We start with a 93-residue minibinder set against a Fido domain-containing protein from Fusobacterium.

The target sequence: MDYQLKNSNSDGEKLKIILEYHIKFERIHPFSDGNGRTGRLIMLALMLENNLTPFVITVENKAKYMDILRNQDIESFVGLVEPLMEEEKKRIIAFKKLSNLQI

The starting design: SLKKSALAEKLFYVAEFYQELLNTLIKQYNRVKKAIKKAEKDDDDDDDELKKLKQGAKILEKFIKMVLPNKGKFYEFLLSGNIKERKKFLLHD

Folding the sequences together gives this model.
């Protein structure tokens, strides 16, 4: 399974490609154990490589995330992830401001 | 991130966590390479399962090589939020 990410892709296009890749990876289920955490680490690495703000699926969203994977529901995946990415952007901005003030 | 001693302590935990992320990928890669060798020796091997293992190994090798050049971005993400919450998402199945 291969993916194609290009510098010319918009952030929205890159996100969708990365999330589709994650769904496909977990569906292929290539290993006897560790598919979940391996797939999530790959997804994180892809997001950072492509200058996208990563996200965390918390306990309250875990059931929805698992349903997304089960149903291969890319549109719901994007809808879940985009607000989480915005929350993370706010945390990174706040962290950078606090680090500068402590110098 | 409130005091220098608190920031230094968080950096220590982030460094350990980053190493744990990298080690998780490396350990998985080594397990997959062993599984491939075993499957290639077994006459009853399922060709579809061996194909999946080989695909997974190529993916793992690629992403292990991606982690080191992005260390700064990883640290930034790990430092900016709750380490336990991030650990649960990334490392717990």
């Amino acid at each position: 399974m291969d993916y194609q990410l290009k510098n010319s892709n918009s952030d929205g296009e890159k996100l969708k490609i990365i999330l589709e890749y994650h769904i496909k990876f977990e569906r292929i289920h290539p290993f006897s154990d560790g598919n979940g955490r391996t797939g999530r680490l790959i997804m994180l690495a892809l997001m950072l490589e492509n200058n996208l703000t990563p996200f965390v699926i918390t306990v309250e969203n875990k059931a929805k995330y698992m349903d997304i994977l089960r149903n291969q529901d890319i549109e719901s995946f994007v809808g879940l992830v985009e607000p989480l990415m915005e929350e993370e952007k706010k945390r990174i901005i706040a962290f950078k401001k606090l680090s500068n003030l402590q110098i | 991130s409130l005091k220098k001693s608190a920031l230094a302590e968080k950096l220590f935990y982030v460094a350990e966590f980053y190493q744990e992320l990298l080690n998780t990928l490396i350990k998985q890669y080594n397990r997959v390479k062993k599984a491939i060798k075993k499957a290639e020796k077994d006459d009853d091997d399922d060709d579809d399962e061996l194909k999946k293992l080989k695909q997974g190994a190529k993916i793992l090798e690629k992403f292990i090589k991606m982690v080191l050049p992005n260390k700064g971005k990883f640290y930034e993400f790990l430092l900016s939020g709750n380490i336990k919450e991030r650990k649960k998402f990334l490392l717990h199945d």

The binder has four helices. The first two lie against the target's F31, T38, L41 and I42, the third runs from L44 and L48 toward F95, and the fourth meets V56, with the tail reaching R37 and R40. Nothing here is tested at the bench: structures and binding effects alike are a model's predictions.

## Position 86

Our first substitution is R to Y at position 86, in helix 4. The arginine touches the target's V56 and pairs with E88, but sits near the positive R91. The variant is expected to be a stronger binder and becomes the best design so far. Tyrosine keeps V56 and hydrogen-bonds to both E88 and R91, probably satisfying the pair without charge repulsion.

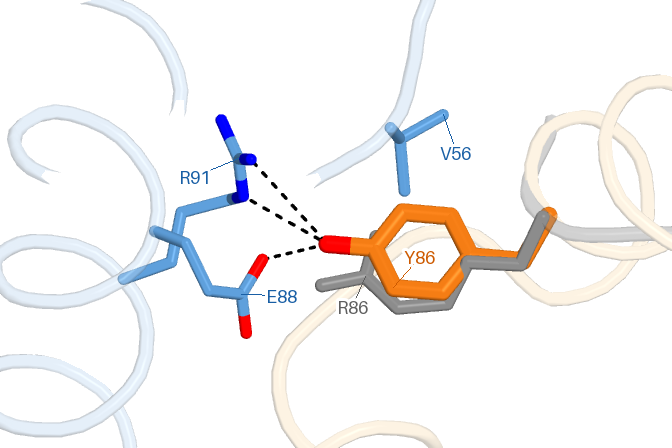
R to Y at position 86 beside the target's V56, E88 and R91, with the old side chain gray, the new one orange and target residues blue. These views use one predicted model apiece and draw its polar contacts as dashes; the discussion ignores those that don't recur across predictions.

## Position 80

Next comes S to E at position 80, in helix 3, where serine hydrogen-bonds to the target's E88 and rests against R91 and I92. Predicted affinity is far lower. Glutamate reaches I92 and F95 but loses the hydrogen bond, and its charge is likely unwelcome near E88.

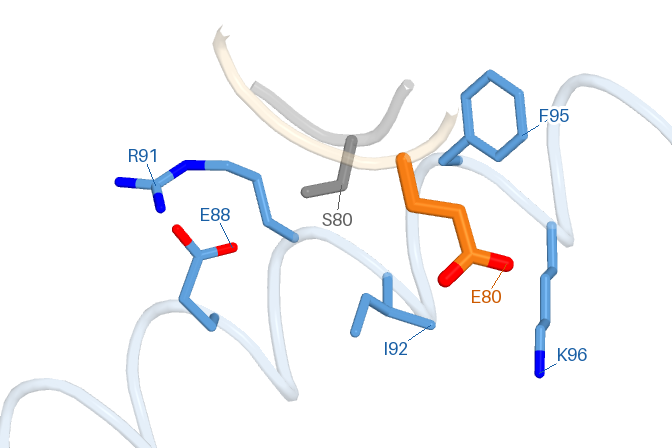
S to E at position 80, with the target's E88, R91, I92 and F95.

## Position 63

In helix 2, we try F to D at position 63. The ring lies against the target's Y3, Y21, I42 and L46. Computed binding goes down sharply. Aspartate retains only I42, and placing a charge against this greasy patch is probably costly.

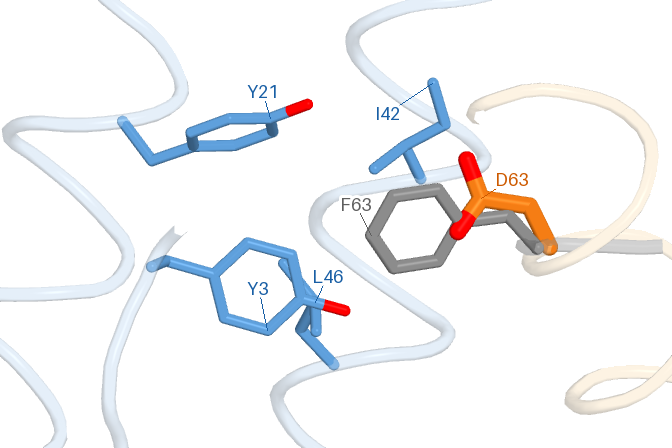
F to D at position 63, with the target's Y3, Y21, I42 and L46.

## Positions 74, 90 and 93

This variant combines F to Y at position 74, L to A at position 90 and D to S at position 93. The phenylalanine covers the target's L44, A45 and L48, the leucine meets L41 and L44, and the aspartate forms salt bridges with R37 and R40. It underperforms badly in silico. Tyrosine keeps the ring's partners, while alanine and serine hardly reach the target, so lost packing and charge pairing are the suspects.

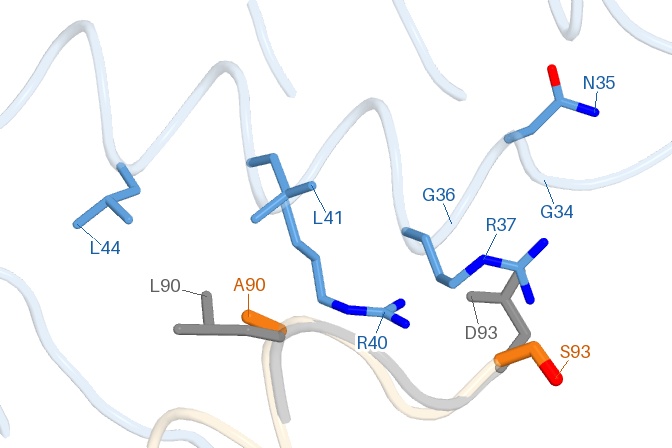
L to A at position 90 and D to S at position 93, with the target's R37, R40, L41 and L44.

## Positions 25, 63 and 86

Here we have L to K at position 25, F to L at position 63 and Y to G at position 86. The old residues touch, respectively, the target's L41, the patch around I42, and V56, E88 and R91. The set is predicted to weaken binding greatly. Lysine hydrogen-bonds to T38 and leucine meets L41 and I42, but glycine gives up both tyrosine hydrogen bonds, one plausible cause among several.

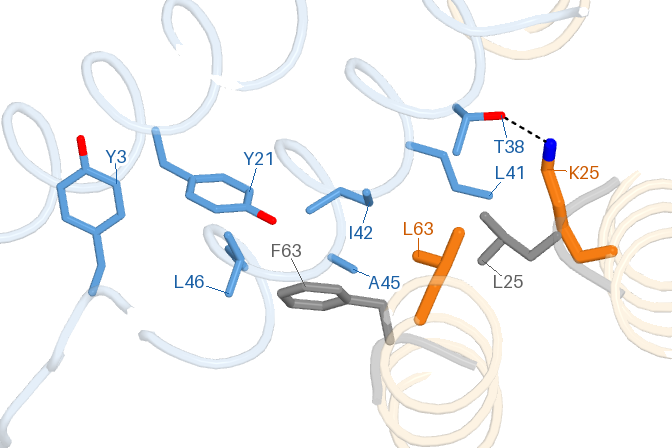
L to K at position 25 and F to L at position 63, with the target's Y21, T38, L41 and I42.

## Positions 77 and 89

Now take F to P at position 77 and F to M at position 89. The first ring sits among the target's L44, P54, F55, V56 and E88, the second against R40, V56 and I57. We get a much weaker predicted binder. Proline touches just L48 and P54 and may distort helix 3. Methionine keeps a backbone hydrogen bond to R40 but no longer packs against it.

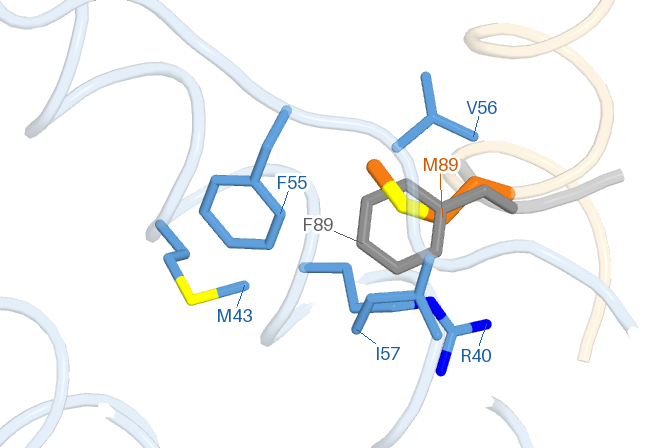
F to M at position 89, with the target's R40, V56 and I57.

## Position 21

In helix 1, the substitution is L to E at position 21, whose leucine leans on the target's L41. Predicted affinity is much lower. Glutamate only grazes L41, and the binder's T24 loses it too, suggesting that this surface wants nonpolar cover.

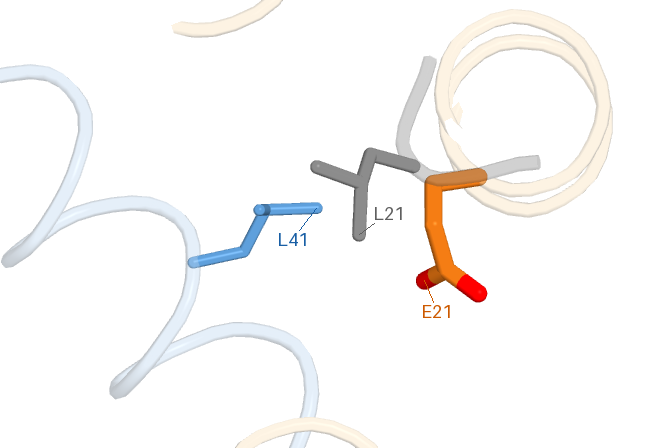
L to E at position 21, beside the target's L41.

## Position 86 again

Y to F at position 86 removes the hydroxyl that bonds to the target's E88 and R91. Computed binding goes down steeply. The ring still touches V56 and E88, but both hydrogen bonds vanish. With only an oxygen removed, we can infer that those bonds matter.

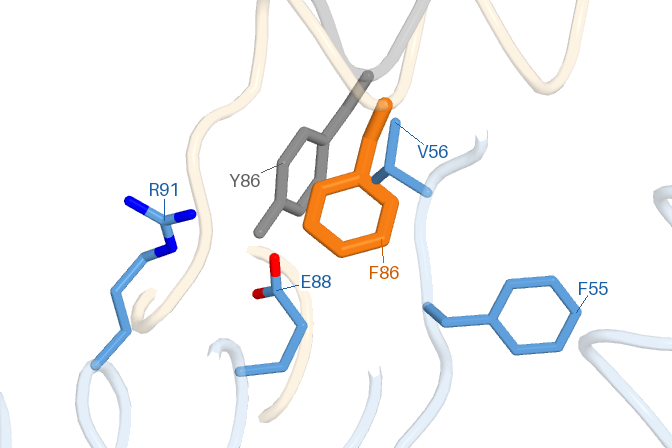
Y to F at position 86, with the target's V56, E88 and R91.

## Positions 25, 53 and 67

We next make L to M at position 25, L to W at position 53 and V to P at position 67. The first leucine contacts the target's L41, while the other two residues just brush P30 and A45. This variant underperforms in silico. Methionine keeps L41 and tryptophan gains I28 and P30, but the binder shifts and its Q28 loses F31 and D33. The added bulk or the proline in helix 2 could be responsible.

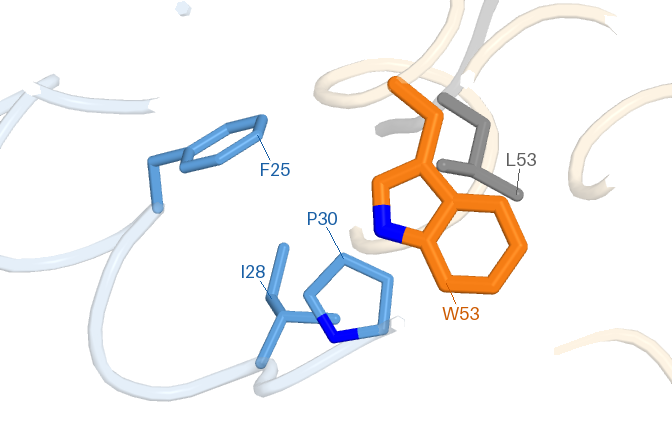
L to W at position 53 with the target's F25, I28 and P30, the old binder laid onto the new pose.

## Positions 3, 74 and 79

Consider K to S at position 3, F to M at position 74 and L to M at position 79. The lysine skims the target's Q102, the phenylalanine covers L44, A45 and L48, and the leucine touches F95. Together they are predicted to strengthen binding, and all three carry forward. Serine makes no lasting contact, M74 keeps L44 and L48, and M79 keeps F95. The contacts don't explain the gain.

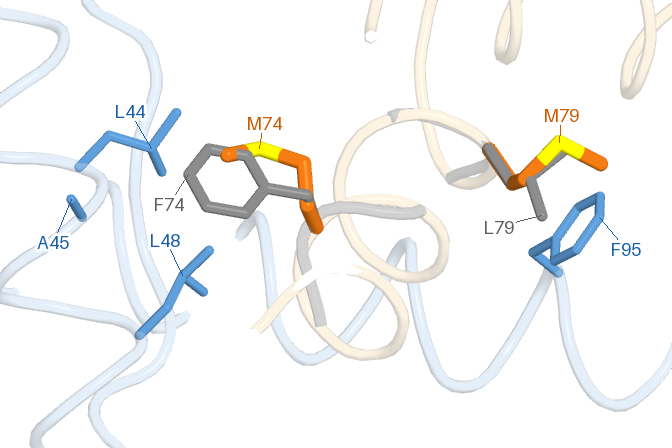
F to M at position 74 and L to M at position 79, with the target's L44, A45, L48 and F95.

## Positions 63 and 79

Then come F to G at position 63, whose ring now touches the target's I42 and L46, and M to A at position 79, against F95. Predicted affinity is higher, making this the best design so far. Alanine still reaches F95. Glycine makes little contact, but the binder's I59 now settles against the target's Y21, F25 and I42. Removing the ring may let helix 2 sit closer, though neither substitution is tested alone.

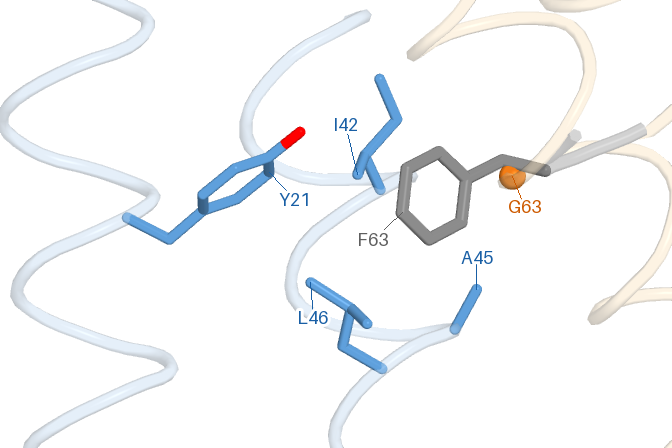
F to G at position 63, with the target's Y21, I42, A45 and L46.

## Positions 63 and 92

We pair G to A at position 63 with H to S at position 92. Glycine skims the target's I42 and A45, and histidine, in the tail, makes a backbone hydrogen bond to R40. Computed binding holds about level, and neither is kept. Alanine meets I42, and serine preserves the bond, which presumably needs no particular side chain.

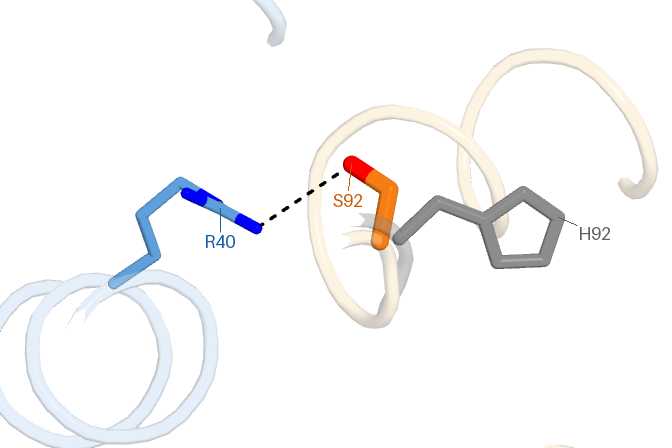
H to S at position 92, beside the target's R40.

## Positions 85 and 89

In helix 4 we make E to Y at position 85, which grazes the target's V56, and F to Y at position 89, against R40, V56 and I57. Predicted affinity is essentially unchanged, so we keep neither. Y85 finds no stable partner, while Y89 retains the ring's contacts and adds F55. The extra hydroxyl seems tolerated.

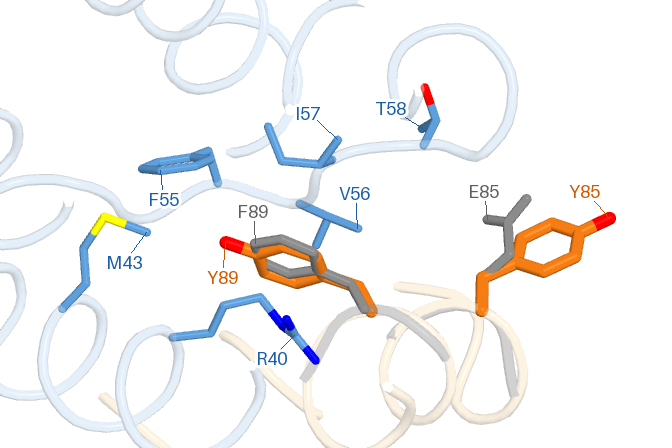
E to Y at position 85 and F to Y at position 89, with the target's R40, F55, V56 and I57.

## Positions 32, 77 and 92

This variant has V to T at position 32, F to Y at position 77 and H to S at position 92. The old residues meet the target's F31, the pocket around L44 and P54, and R40, respectively. It performs about the same in silico and is set aside. Threonine and serine keep their partners. Tyrosine loses V56 but hydrogen-bonds to the backbone of F55, perhaps an even trade.

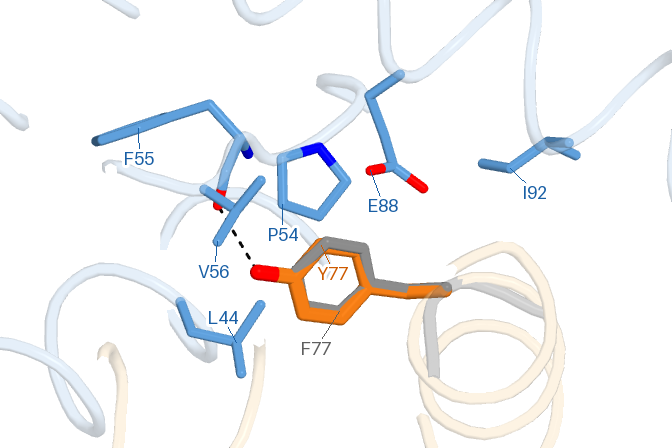
F to Y at position 77, with the target's L44, P54, F55, V56 and E88.

## Positions 56, 60 and 80

Now we combine G to A at position 56, L to G at position 60 and S to I at position 80. Glycine brushes the target's P30 and F31, leucine lies on F31 and T38, and serine bonds to E88. The result is expected to be a far weaker binder. Alanine touches P30 and isoleucine meets I92 and F95, but the pose moves. Losing the leucine's packing, the serine's bond or both could explain it.

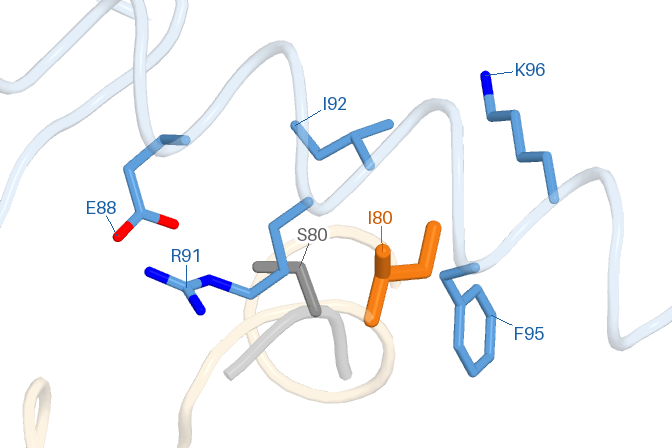
S to I at position 80, with the target's E88, R91, I92 and F95.

## Positions 21 and 28

Back in helix 1, we try L to F at position 21, against the target's L41, and Q to E at position 28, which touches F31 and hydrogen-bonds to T38 and the D33 backbone. Computed binding goes down. Phenylalanine adds L44, while glutamate exchanges glutamine's contacts for a salt bridge with R37. That may be a poor exchange, though the larger ring could also contribute.

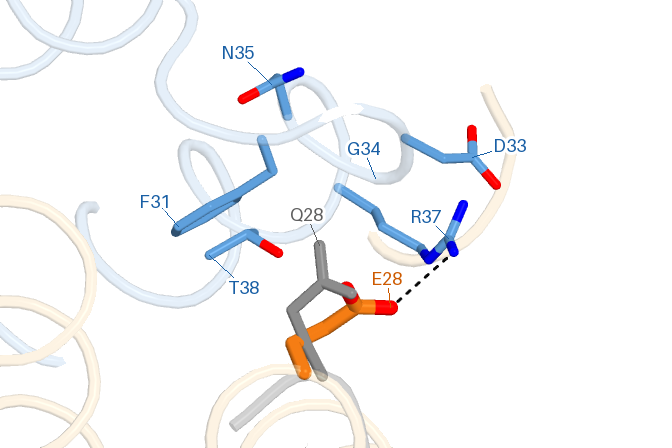
Q to E at position 28, with the target's F31, D33, R37 and T38.

## Position 79

A to L at position 79 restores the original residue where alanine touches the target's F95. Predicted affinity hardly moves, and alanine stays. Leucine meets the same ring, so size seems unimportant here. That hints that the earlier paired gain owes more to position 63.

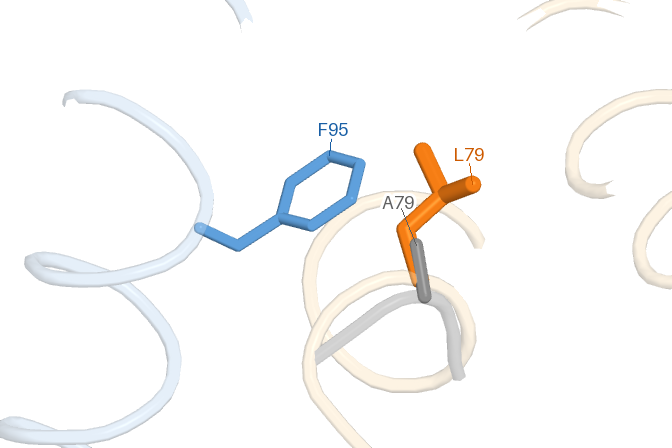
A to L at position 79, beside the target's F95.

## Positions 55, 79 and 93

Here are Q to K at position 55, A to Q at position 79 and D to R at position 93. Glutamine grazes the target's I28, alanine touches F95, and aspartate pairs with R37 and R40. The combination is predicted to weaken binding severely. The model cannot place the binder reliably, so we have no contacts to read. Reversing a charge beside two arginines is a plausible cause, but is not isolated.

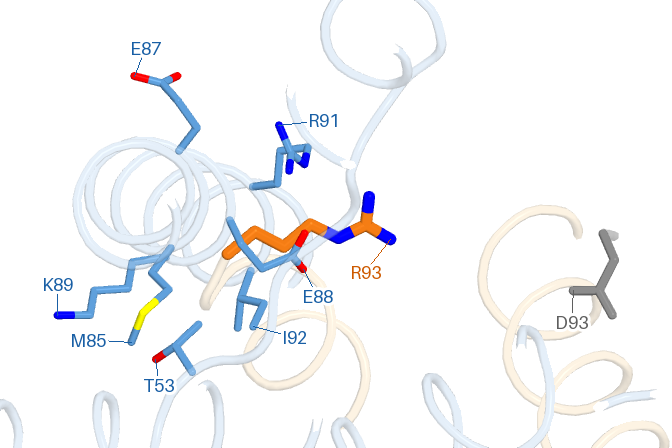
D to R at position 93 with the target's E87, E88, K89 and R91, the variant laid onto the earlier design's pose.

## Position 70

We turn to N to R at position 70, in the loop between helices 2 and 3. Asparagine touches the target's L48 and hydrogen-bonds to E49. Predicted affinity is far lower, and the binder's placement is uncertain. Arginine might in principle pair with E49, but it may be too long here or disturb the turn.

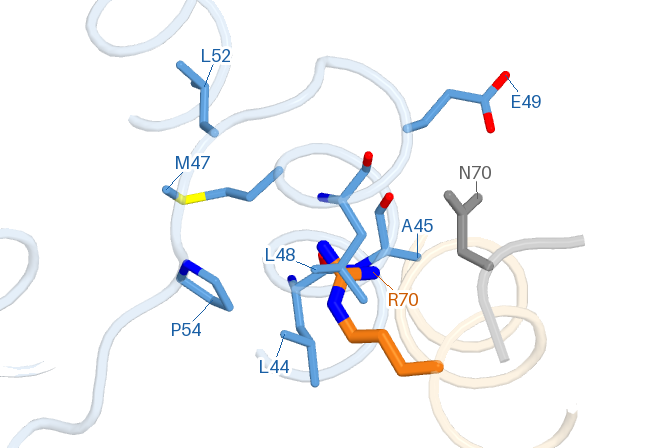
N to R at position 70 with the target's L48 and E49, the variant laid onto the earlier design's pose.

## What this target asks for

The best design overall carries K to S at position 3, F to G at position 63, F to M at position 74, L to A at position 79 and R to Y at position 86. It far outperforms the start in silico, and its interface is predicted with confidence.

Its sequence: SLSKSALAEKLFYVAEFYQELLNTLIKQYNRVKKAIKKAEKDDDDDDDELKKLKQGAKILEKGIKMVLPNKGKMYEFLASGNIKEYKKFLLHD

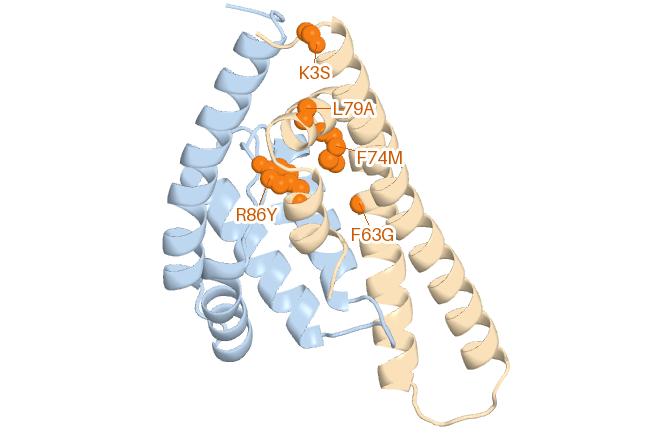
The whole final complex, with the target pale blue, the binder pale orange and side chains that differ from the start as orange spheres.

The predictions favor nonpolar cover for the target's L41, L44 and L48, supplied by the binder's L21, L25, M74 and L90, with L60 against the target's F31. They favor aromatic rings at binder positions 77 and 89 and a small, uncharged residue at 63, which appears to make room for the binder's I59. Positions 79, 85 and 92 look more forgiving.

The polar preferences are specific. Single substitutions support the binder's Y86, bridging the target's E88 and R91, its S80 beside E88, and its N70 beside E49. Combined substitutions suggest, less firmly, keeping Q28 by the target's T38 and D93 by R37 and R40.

The predictions argue against acidic residues at binder positions 21, 63 and 80, arginine at 70 and losing the hydroxyl at 86. More tentatively, they disfavor a positive charge at 93 and proline within the contacting helices.